# A nanobody against a DUF3024 domain-containing protein

A tryptophan in a loop is the landmark of this site on the DUF3024 domain-containing protein from Actinomycetes. Nearby lie a helical stretch of acidic and hydrophobic residues and several other loop segments.

Target sequence: MPVIPASTKTSLPQRLRARARANWPQLAAVHVRYQGQFAYVTVELTGGQQLPVMRLRYSGSAHRWSLATYRASNNSYEDQYWFSGTTEEALDFVCDVLISPITDWPHPSTEPSTPEGLVRFPR

Starting nanobody (VHH) sequence: QLQLVESGGGLVQAGGSLRLSCTASGSTGAMGWFRQGPGKEREFVAVILLRSGIIYYVDSVKGRFTISRDNAKNTLYLQMNSLKSEDTAVYYCAALTPGYDGRLYWGKGTRVTVSS

Folding the sequences together gives this model.
């Protein structure tokens, strides 16, 4: 089982906070806890509520993580086996899909999004 | 239980085009396309995050495939252009229902075969 490097433990929260600042203005803070190969992410809303959102699994690269999303009904994490991506992609996913429906967040737009054409640059 | 019904698969010559459709029976937070080629694991192709409109593609399909959604019809599309033999796969629609207790659902898949 790969261990999360100290440099990755330092950079991961910085990357998440930068993405939150850029895309998710209703987040006041992002907190990360580490256990073994896992990073557990909790977000804090501007009203002070703290919401667990995801568990990221390190498998050898700071740029490619497995994702489990938090389930409030049973206080557990459900693996999203299809996901293999950056920590910023994971944050966008959980904020849009898990959190925005609960908090009714307005979407911050940094680029036009259309059903047919917007391609995001690779990481 | 969310149901996802795909259509549009078939046999096509290399360089050709196909459009896949997937209709969802209920509310979705994200929808996407995955594929499983012969002897390979299921891989991500494209996803759209429905509240924000953010779209991601796997690198191998960028510039060739376009994901889109018709919200009124609750239907996801994948326009596949400039098809290559390595695009041969069963294509699965996937959707995650919104919120903390959302669940991931899969369609039954539609087969795409690209002949040379």
């Amino acid at each position: 089982m790969p261990v999360i490097p100290a440099s990755t433990k330092t950079s991961l929260p910085q990357r998440l906070r930068a993405r939150a600042r850029a895309n998710w203005p209703q987040l006041a803070a992002v907190h990360v806890r580490y256990q073994g190969q896992f990073a557990y992410v909790t977000v804090e809303l501007t009203g002070g509520q703290q919401l667990p959102v995801m568990r990221l699994r390190y498998s050898g690269s700071a740029h490619r993580w497995s994702l489990a999303t938090y389930r409030a009904s049973n206080n557990s994490y459900e693996d999203q086996y299809w996901f293999s991506g950056t920590t910023e992609e994971a944050l966008d996913f959980v904020c849009d899909v898990l959190i925005s429906p609960i908090t009714d967040w307005p979407h911050p737009s940094t680029e036009p999004s259309t059903p047919e054409g917007l391609v995001r640059f690779p990481r | 239980q969310l149901q996802l019904v795909e259509s549009g698969g078939g046999l096509v010559q290399a360089g050709g085009s196909l459009r896949l459709s997937c209709t969802a029976s209920g509310s979705t937070g994200a929808m996407g396309w995955f594929r499983q080629g012969p002897g390979k694991e299921r891989e991500f192709v494209a996803v759209i995050l429905l509240r924000s409109g953010i779209i991601y593609y796997v690198d191998s399909v960028k510039g060739r495939f376009t994901i889109s959604r018709d919200n009124a019809k609750n239907t996801l599309y994948l326009q596949m252009n400039s098809l290559k033999s390595e695009d041969t796969a069963v294509y699965y629609c996937a959707a995650l229902t919104p919120g903390y207790d959302g669940r991931l659902y899969w369609g039954k898949g539609t087969r795409v075969t690209v002949s040379s």

Every structure and outcome here comes from computation, and none from experiment. Numbering runs sequentially along each chain, without an antibody scheme. Each design is made from the template, the best sequence so far, and compared with it. All replacements are in the binder.

## 1. G29M/I55A

Binder Gly29 grazes target Asp96 and Val97, while Ile55 of the binder has no lasting contact. With G29M/I55A, the binder is predicted to grip the target far worse. No reliable pose emerges. Methionine may crowd a space that suits glycine, though the two replacements cannot be separated.

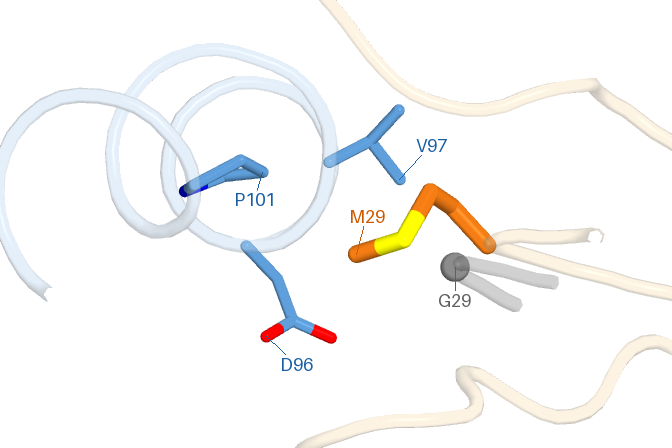
G29M is shown near target Asp96, Val97 and Pro101, with the old side chain gray, the new one orange and target residues blue. Each close-up shows one of several predicted models, with close polar atoms joined by dashes; a bond that most other predictions lack is treated as absent in the text.

## 2. G29E/L96I

Gly29 is replaced again, along with binder Leu96, which rests on target Phe93 and Val97. Set against the template, this variant's computed binding is far inferior, and its placement is uncertain. A second loss involving position 29 suggests that room is scarce there, although isoleucine's branching could also contribute.

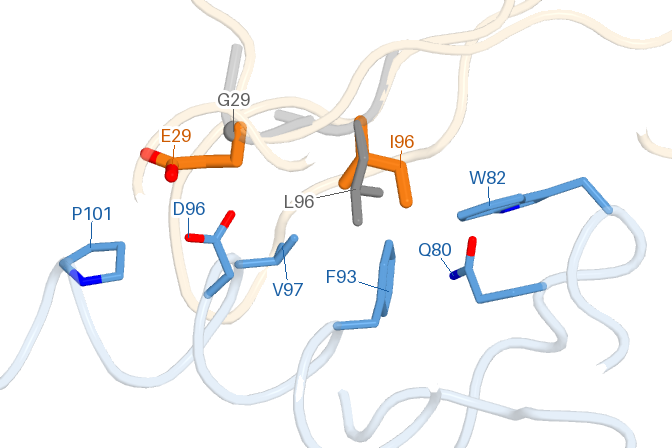
L96I and G29E are shown with target Trp82, Phe93, Asp96 and Val97.

## 3. D101W/L104H

Binder Asp101 hydrogen-bonds to target Arg71, Ala72 and Ser73, and binder Leu104 lies against target Trp82. After D101W/L104H, the binder is expected to bind more loosely. In a shifted pose, the new tryptophan touches Ala72 and Ser73 without hydrogen bonds, while the histidine bonds to target Glu78 and leaves Trp82. That new bond probably cannot repay what is lost.

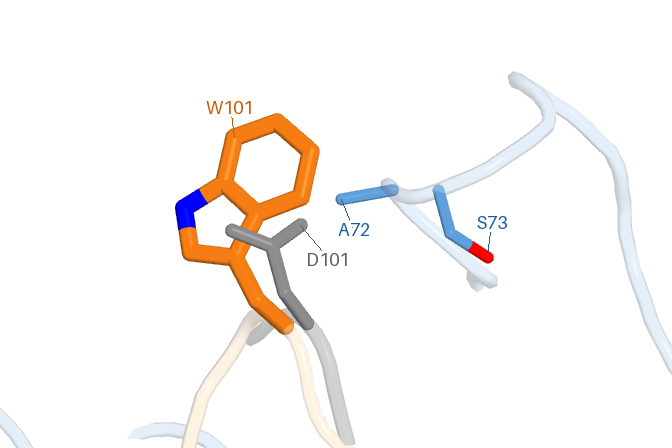
D101W is shown beside target Ala72 and Ser73, with the old binder laid onto the new pose.

## 4. I55T/R103E

Binder Ile55 has no steady partner, and binder Arg103 presses against target Arg71, bringing two positive charges together. The I55T/R103E variant's predicted affinity increases, and it becomes the template. Glu103 forms a salt bridge with Arg71, while Thr55 stays out of contact. The pose shifts, bringing binder Phe44 onto target Trp82 and costing binder Asp101 its backbone bond to Arg71. Turning repulsion into attraction is a plausible explanation, though neither replacement is tested alone.

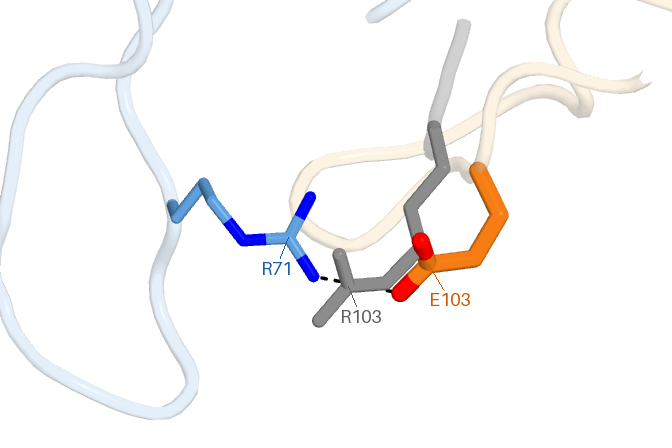
R103E is shown beside target Arg71.

## 5. L49Y/Y100M

Binder Leu49 sits on target Phe93 and Asp96. Binder Tyr100 nestles among target Leu51, Tyr70, Ala72, Leu98 and Ile102, and hydrogen-bonds to the backbone of target Pro52. With L49Y/Y100M, the modelled grip is far worse, and no dependable pose is found. Methionine lacks the ring and hydroxyl that seem to suit this pocket, and tyrosine may be too bulky at 49.

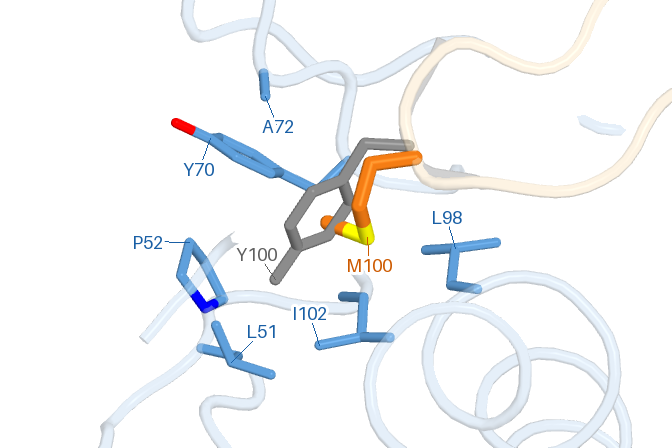
Y100M, laid onto the template's pose, is shown among target Pro52, Tyr70, Leu98 and Ile102.

## 6. T28A/L50I

Binder Thr28 makes no persistent contact, and binder Leu50 only brushes target Asp96. Compared with the template, the T28A/L50I variant shows superior predicted binding and is carried forward. Neither new side chain gains a partner. Elsewhere, binder Leu49 reaches target Asp92, binder Asp101 gains a salt bridge and backbone bond to target Arg71, and binder Tyr100 leaves target Leu51. The benefit may be indirect, through small adjustments of the loops.

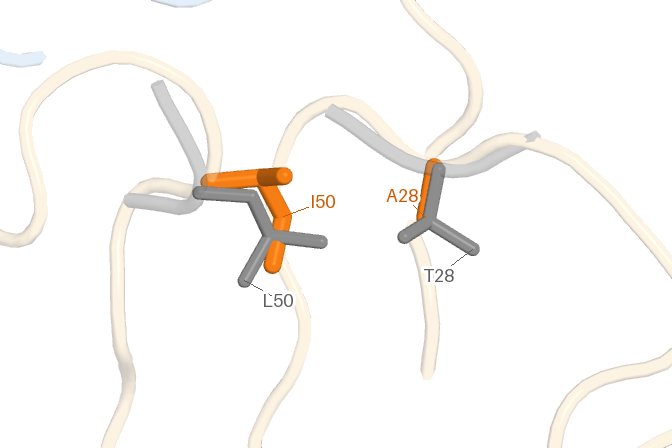
L50I and T28A are shown with the old binder laid onto the new pose and no target residue close enough to draw.

## 7. I50L/L96M

Binder Ile50, which skims target Asp96, reverts to leucine, and binder Leu96, on target Phe93 and Val97, becomes methionine. After I50L/L96M, the binder is predicted to bind tighter, making it the new template. Met96 keeps both partners and adds target Trp82, while the Leu50 backbone bonds to Asp96. Binder Arg51 gains a bond to target Ser100, though binder Asp101 loses its salt bridge. Flexible methionine may span this hydrophobic patch better, but its share of the gain is not isolated.

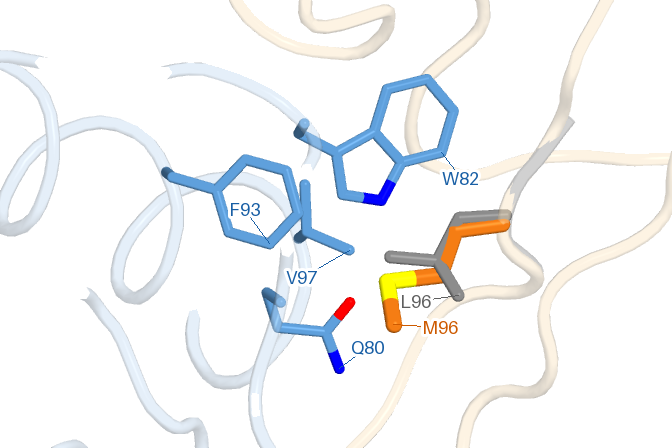
L96M is shown with target Gln80, Trp82, Phe93 and Val97.

## 8. R51I/Y100R

Binder Arg51 forms a salt bridge with target Asp104 and hydrogen bonds with target Ser100 and His107, while binder Tyr100 fills its pocket. The R51I/Y100R variant's computed affinity decreases. The pose shifts, and Ile51 loses those polar links. Arg100 retains much of tyrosine's packing and its bond to target Pro52, but placing a charge among hydrophobic residues is probably costly.

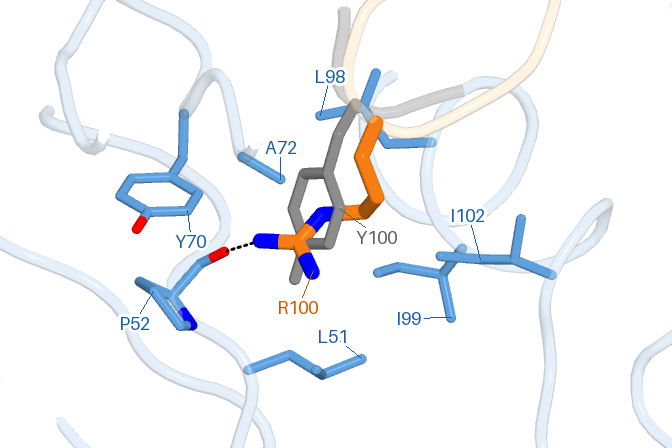
Y100R is shown among target Leu51, Pro52, Tyr70, Leu98 and Ile102.

## 9. L49Y/R51H

Binder Leu49 covers target Asp92, Phe93 and Asp96, and binder Arg51 pairs with target Asp104. With L49Y/R51H, the binder is expected to grip far worse. Tyr49 keeps the same neighbours, but His51 lacks the salt bridge, and the shifted pose lifts binder Phe44 off target Trp82 and Phe83. Histidine is probably too short and too weakly charged to stand in for arginine, and bulk at 49 may add to the loss.

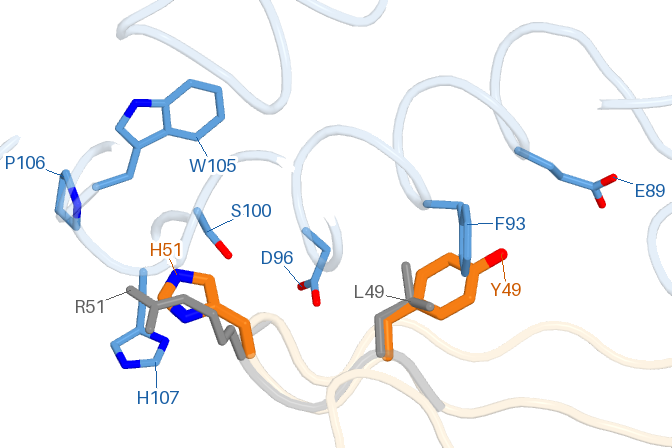
R51H and L49Y are shown with target Phe93, Asp96, Ser100 and His107.

## 10. G53Y/I54R

Binder Gly53 has no regular partner, and binder Ile54 touches target Asp92. Set beside the template, the G53Y/I54R variant is indistinguishable in predicted binding, so the template stays. Tyr53 finds no steady contact, while Arg54 lies against target Asn23 and Asp92 without a salt bridge. This edge of the interface appears tolerant.

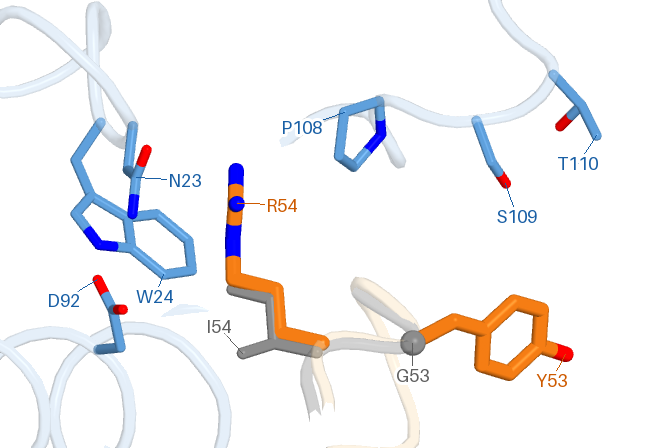
I54R and G53Y are shown near target Asn23, Trp24, Asp92 and Pro108.

## 11. M31R/Y100I

Binder Met31 just reaches target Trp82, whereas binder Tyr100 is surrounded by its pocket. After M31R/Y100I, the binder is predicted to bind far more loosely. It adopts a different pose, with Arg31 salt-bridged to target Asp96 and Ile100 touching only target Leu51. Isoleucine probably cannot fill the pocket, and the new charge may favor the other orientation.

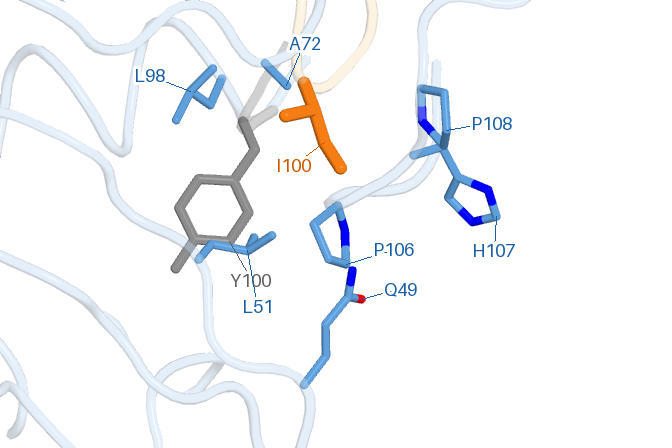
Y100I is shown with target Leu51, Ala72 and Leu98, the old binder laid onto the new pose.

## 12. R51L/I54N

Binder Arg51 links target Ser100, Asp104 and His107, and binder Ile54 leans on target Asp92. The R51L/I54N variant's modelled affinity falls sharply. Leu51 keeps its backbone bond to target Asp96 but loses the other polar links, and Asn54 scarcely meets Asp92. As in designs 8 and 9, packing at 51 seems a poor substitute for arginine's charge and reach.

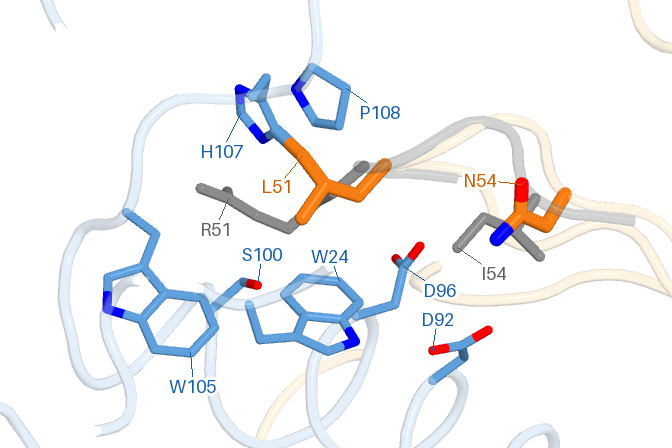
R51L and I54N are shown with target Asp92, Asp96, Ser100 and His107.

## 13. G53Y/D101Q

Binder Gly53 lacks stable contacts, while binder Asp101 bonds to the backbone of target Ala72 and Ser73 and to the serine's hydroxyl. With G53Y/D101Q, the predicted grip is far worse. The pose shifts, Tyr53 stays free, and Gln101 hardly reaches Ser73. Because G53Y is tolerated in design 10, the loss of aspartate's hydrogen bonds is the likelier cause.

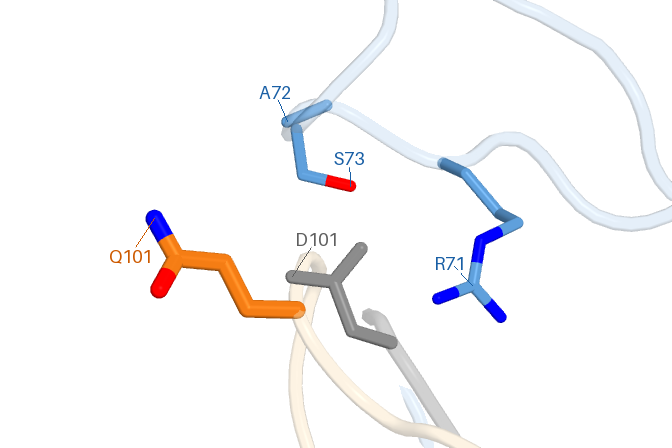
D101Q is shown beside target Arg71, Ala72 and Ser73.

## 14. A30I/L49N

Binder Ala30 lies at the fringe of target Trp82, Phe93 and Val97, and binder Leu49 rests on target Asp92, Phe93 and Asp96. Against the template, this variant's computed binding is far inferior. No trustworthy pose is available to explain it. Isoleucine may overfill a small space, or polar asparagine may cover Phe93 poorly.

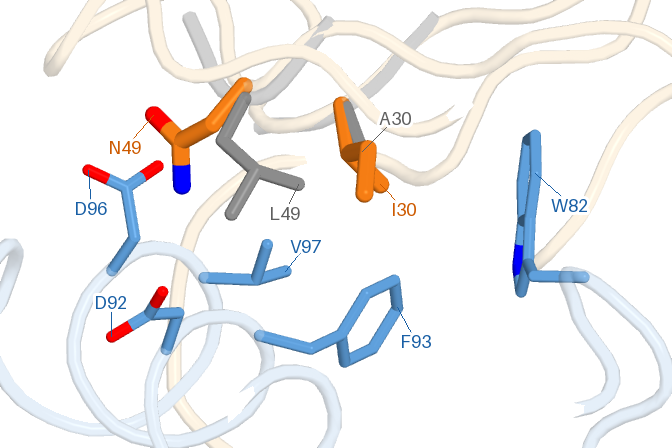
L49N and A30I, laid onto the template's pose, are shown with target Trp82, Asp92, Phe93, Asp96 and Val97.

## 15. V47L/D101Q

Binder Val47 touches target Trp82, and binder Asp101 holds target Ala72 and Ser73. After V47L/D101Q, much looser binding is expected. Leu47 still meets Trp82 in the shifted pose, but Gln101 keeps only a bond to the Ser73 backbone. Together with designs 3 and 13, this suggests that the target loop prefers a short carboxylate.

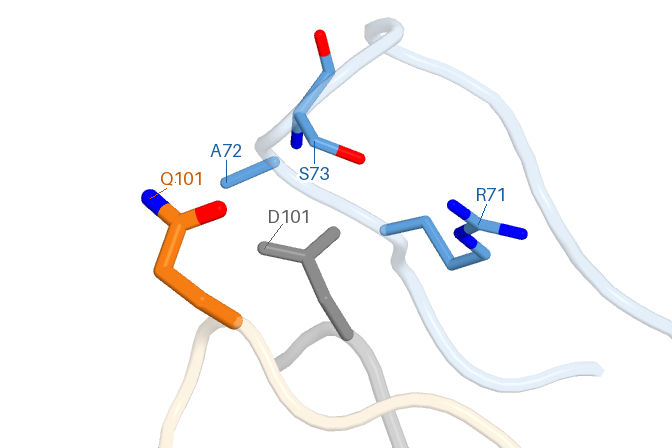
D101Q is shown with target Arg71, Ala72 and Ser73.

## 16. S52F/G99Y

Binder Ser52 bonds to target Asp96 through both hydroxyl and backbone, and binder Gly99 shares a backbone hydrogen bond with target Val97. The S52F/G99Y variant's predicted affinity drops steeply. Both backbone bonds survive and the rings add packing, including Phe52 on target Trp24 and Tyr99 on target Pro101 and Ile102. However, the hydroxyl bond disappears, as does the bond from binder Arg51 to target Ser100. Extra surface apparently fails to compensate for disturbed polar contacts.

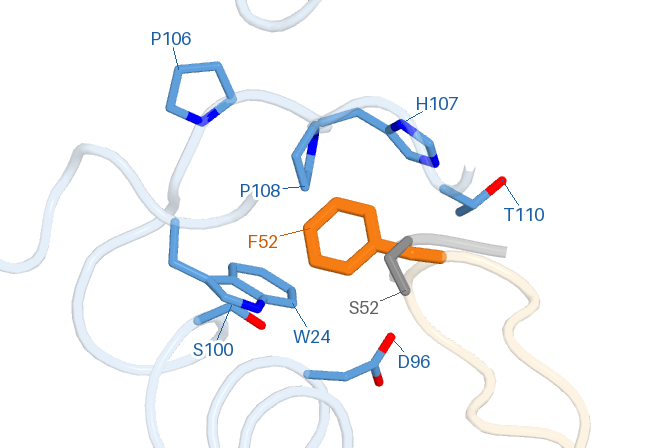
S52F is shown among target Trp24, Asp96, Ser100, His107 and Pro108.

## 17. V47I/G99E

Binder Val47 adjoins target Trp82, and binder Gly99 lies backbone to backbone with target Val97. With V47I/G99E, the binder is modelled as gripping far worse. Ile47 keeps its contact, but the pose shifts and Glu99 loses the backbone bond. Since tyrosine here also accompanies a large loss, glycine's small size or flexibility probably helps seat the loop.

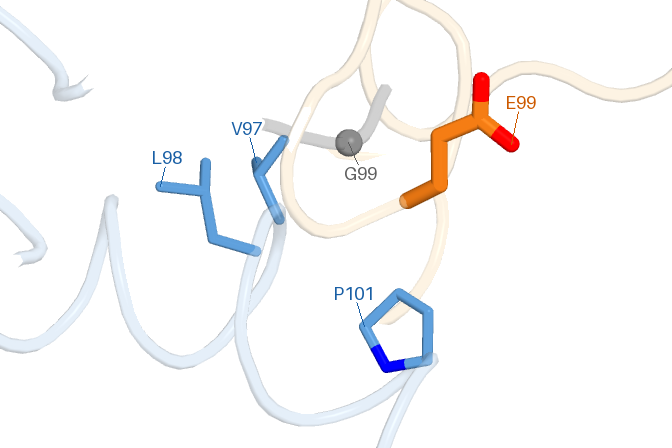
G99E is shown near target Val97, Leu98 and Pro101.

## 18. A94V/A95M

Binder Ala94 sits against target Trp82, which binder Ala95 only grazes. Compared with the template, the A94V/A95M variant has inferior predicted binding. Neither new residue holds a contact, and binder Met96 also loses Trp82. The larger side chains may distort the surface that receives the tryptophan.

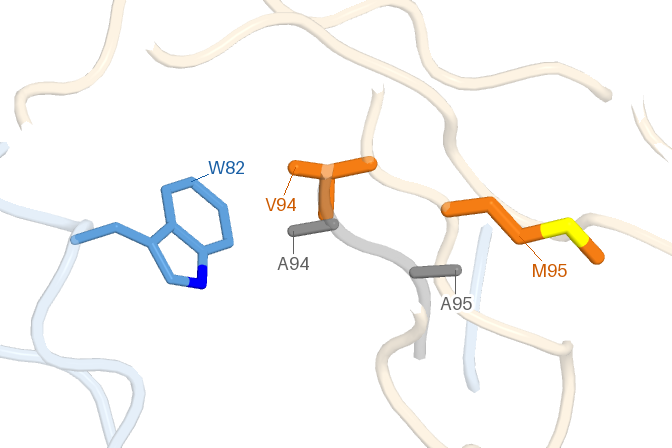
A94V and A95M are shown beside target Trp82.

## 19. S52T/L104D

Binder Ser52 bonds to target Asp96, and binder Leu104 flanks target Trp82. After S52T/L104D, the binder is predicted to bind more loosely. Thr52 preserves the hydrogen bonds and adds a contact with target Trp24. In the shifted pose, the new aspartate leaves Trp82 and approaches target Glu78, so lost packing and charge repulsion are plausible causes.

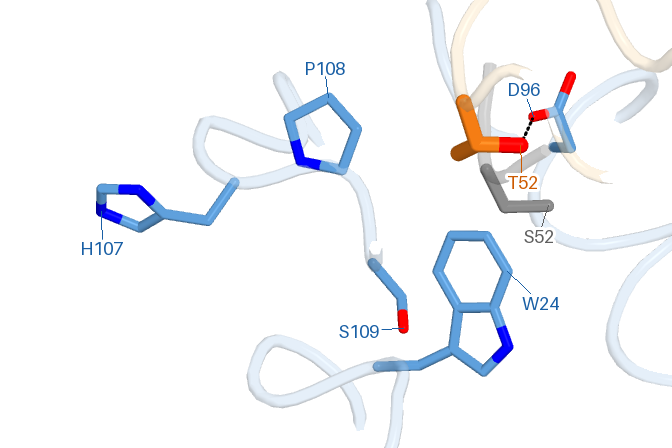
S52T is shown with target Trp24, Asp96, His107 and Pro108.

## What the target asks of a binder

Design 7 is the best overall, with a confidently modelled interface and far better predicted binding than the start, from which it differs by T28A/I55T/L96M/R103E.

Its sequence: QLQLVESGGGLVQAGGSLRLSCTASGSAGAMGWFRQGPGKEREFVAVILLRSGITYYVDSVKGRFTISRDNAKNTLYLQMNSLKSEDTAVYYCAAMTPGYDGELYWGKGTRVTVSS

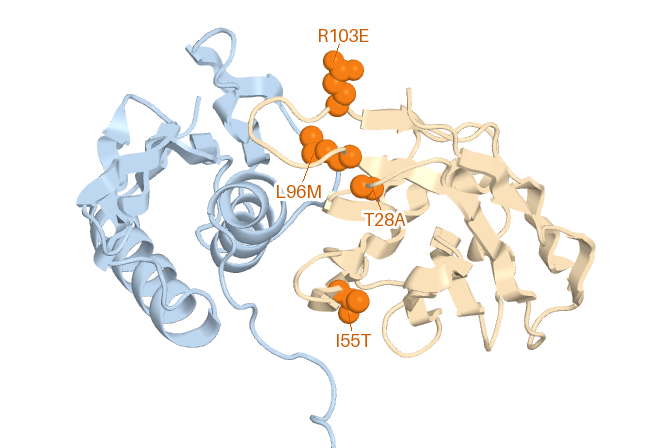
The whole final complex is shown with the target pale blue, the binder pale orange and side chains that differ from the start as orange spheres.

Because replacements come in pairs, preferences at single positions remain inferences. The predictions favor a hydrophobic cradle for target Trp82, built from binder Phe34, Phe44, Val47, a small Ala94, Met96 and Leu104. Binder Met96 and a medium-sized aliphatic residue at 49 extend this surface over target Phe93, while tyrosine at binder position 100 supplies both a ring and a hydrogen bond to the pocket by target Tyr70.

They also favor closely matched polar groups: arginine at binder 51 for target Asp104, a small hydroxyl side chain at 52 for target Asp96, aspartate at 101 for target Ala72 and Ser73, and glutamate at 103 opposite target Arg71. Binder positions 53 and 54 appear to allow some variation.

The predictions argue against enlarging binder Gly29, Ala30, Ala94 or Gly99, burying a charge at binder 100, facing target Arg71 or Glu78 with a like charge, and trading a well-placed hydrogen bond for bulk.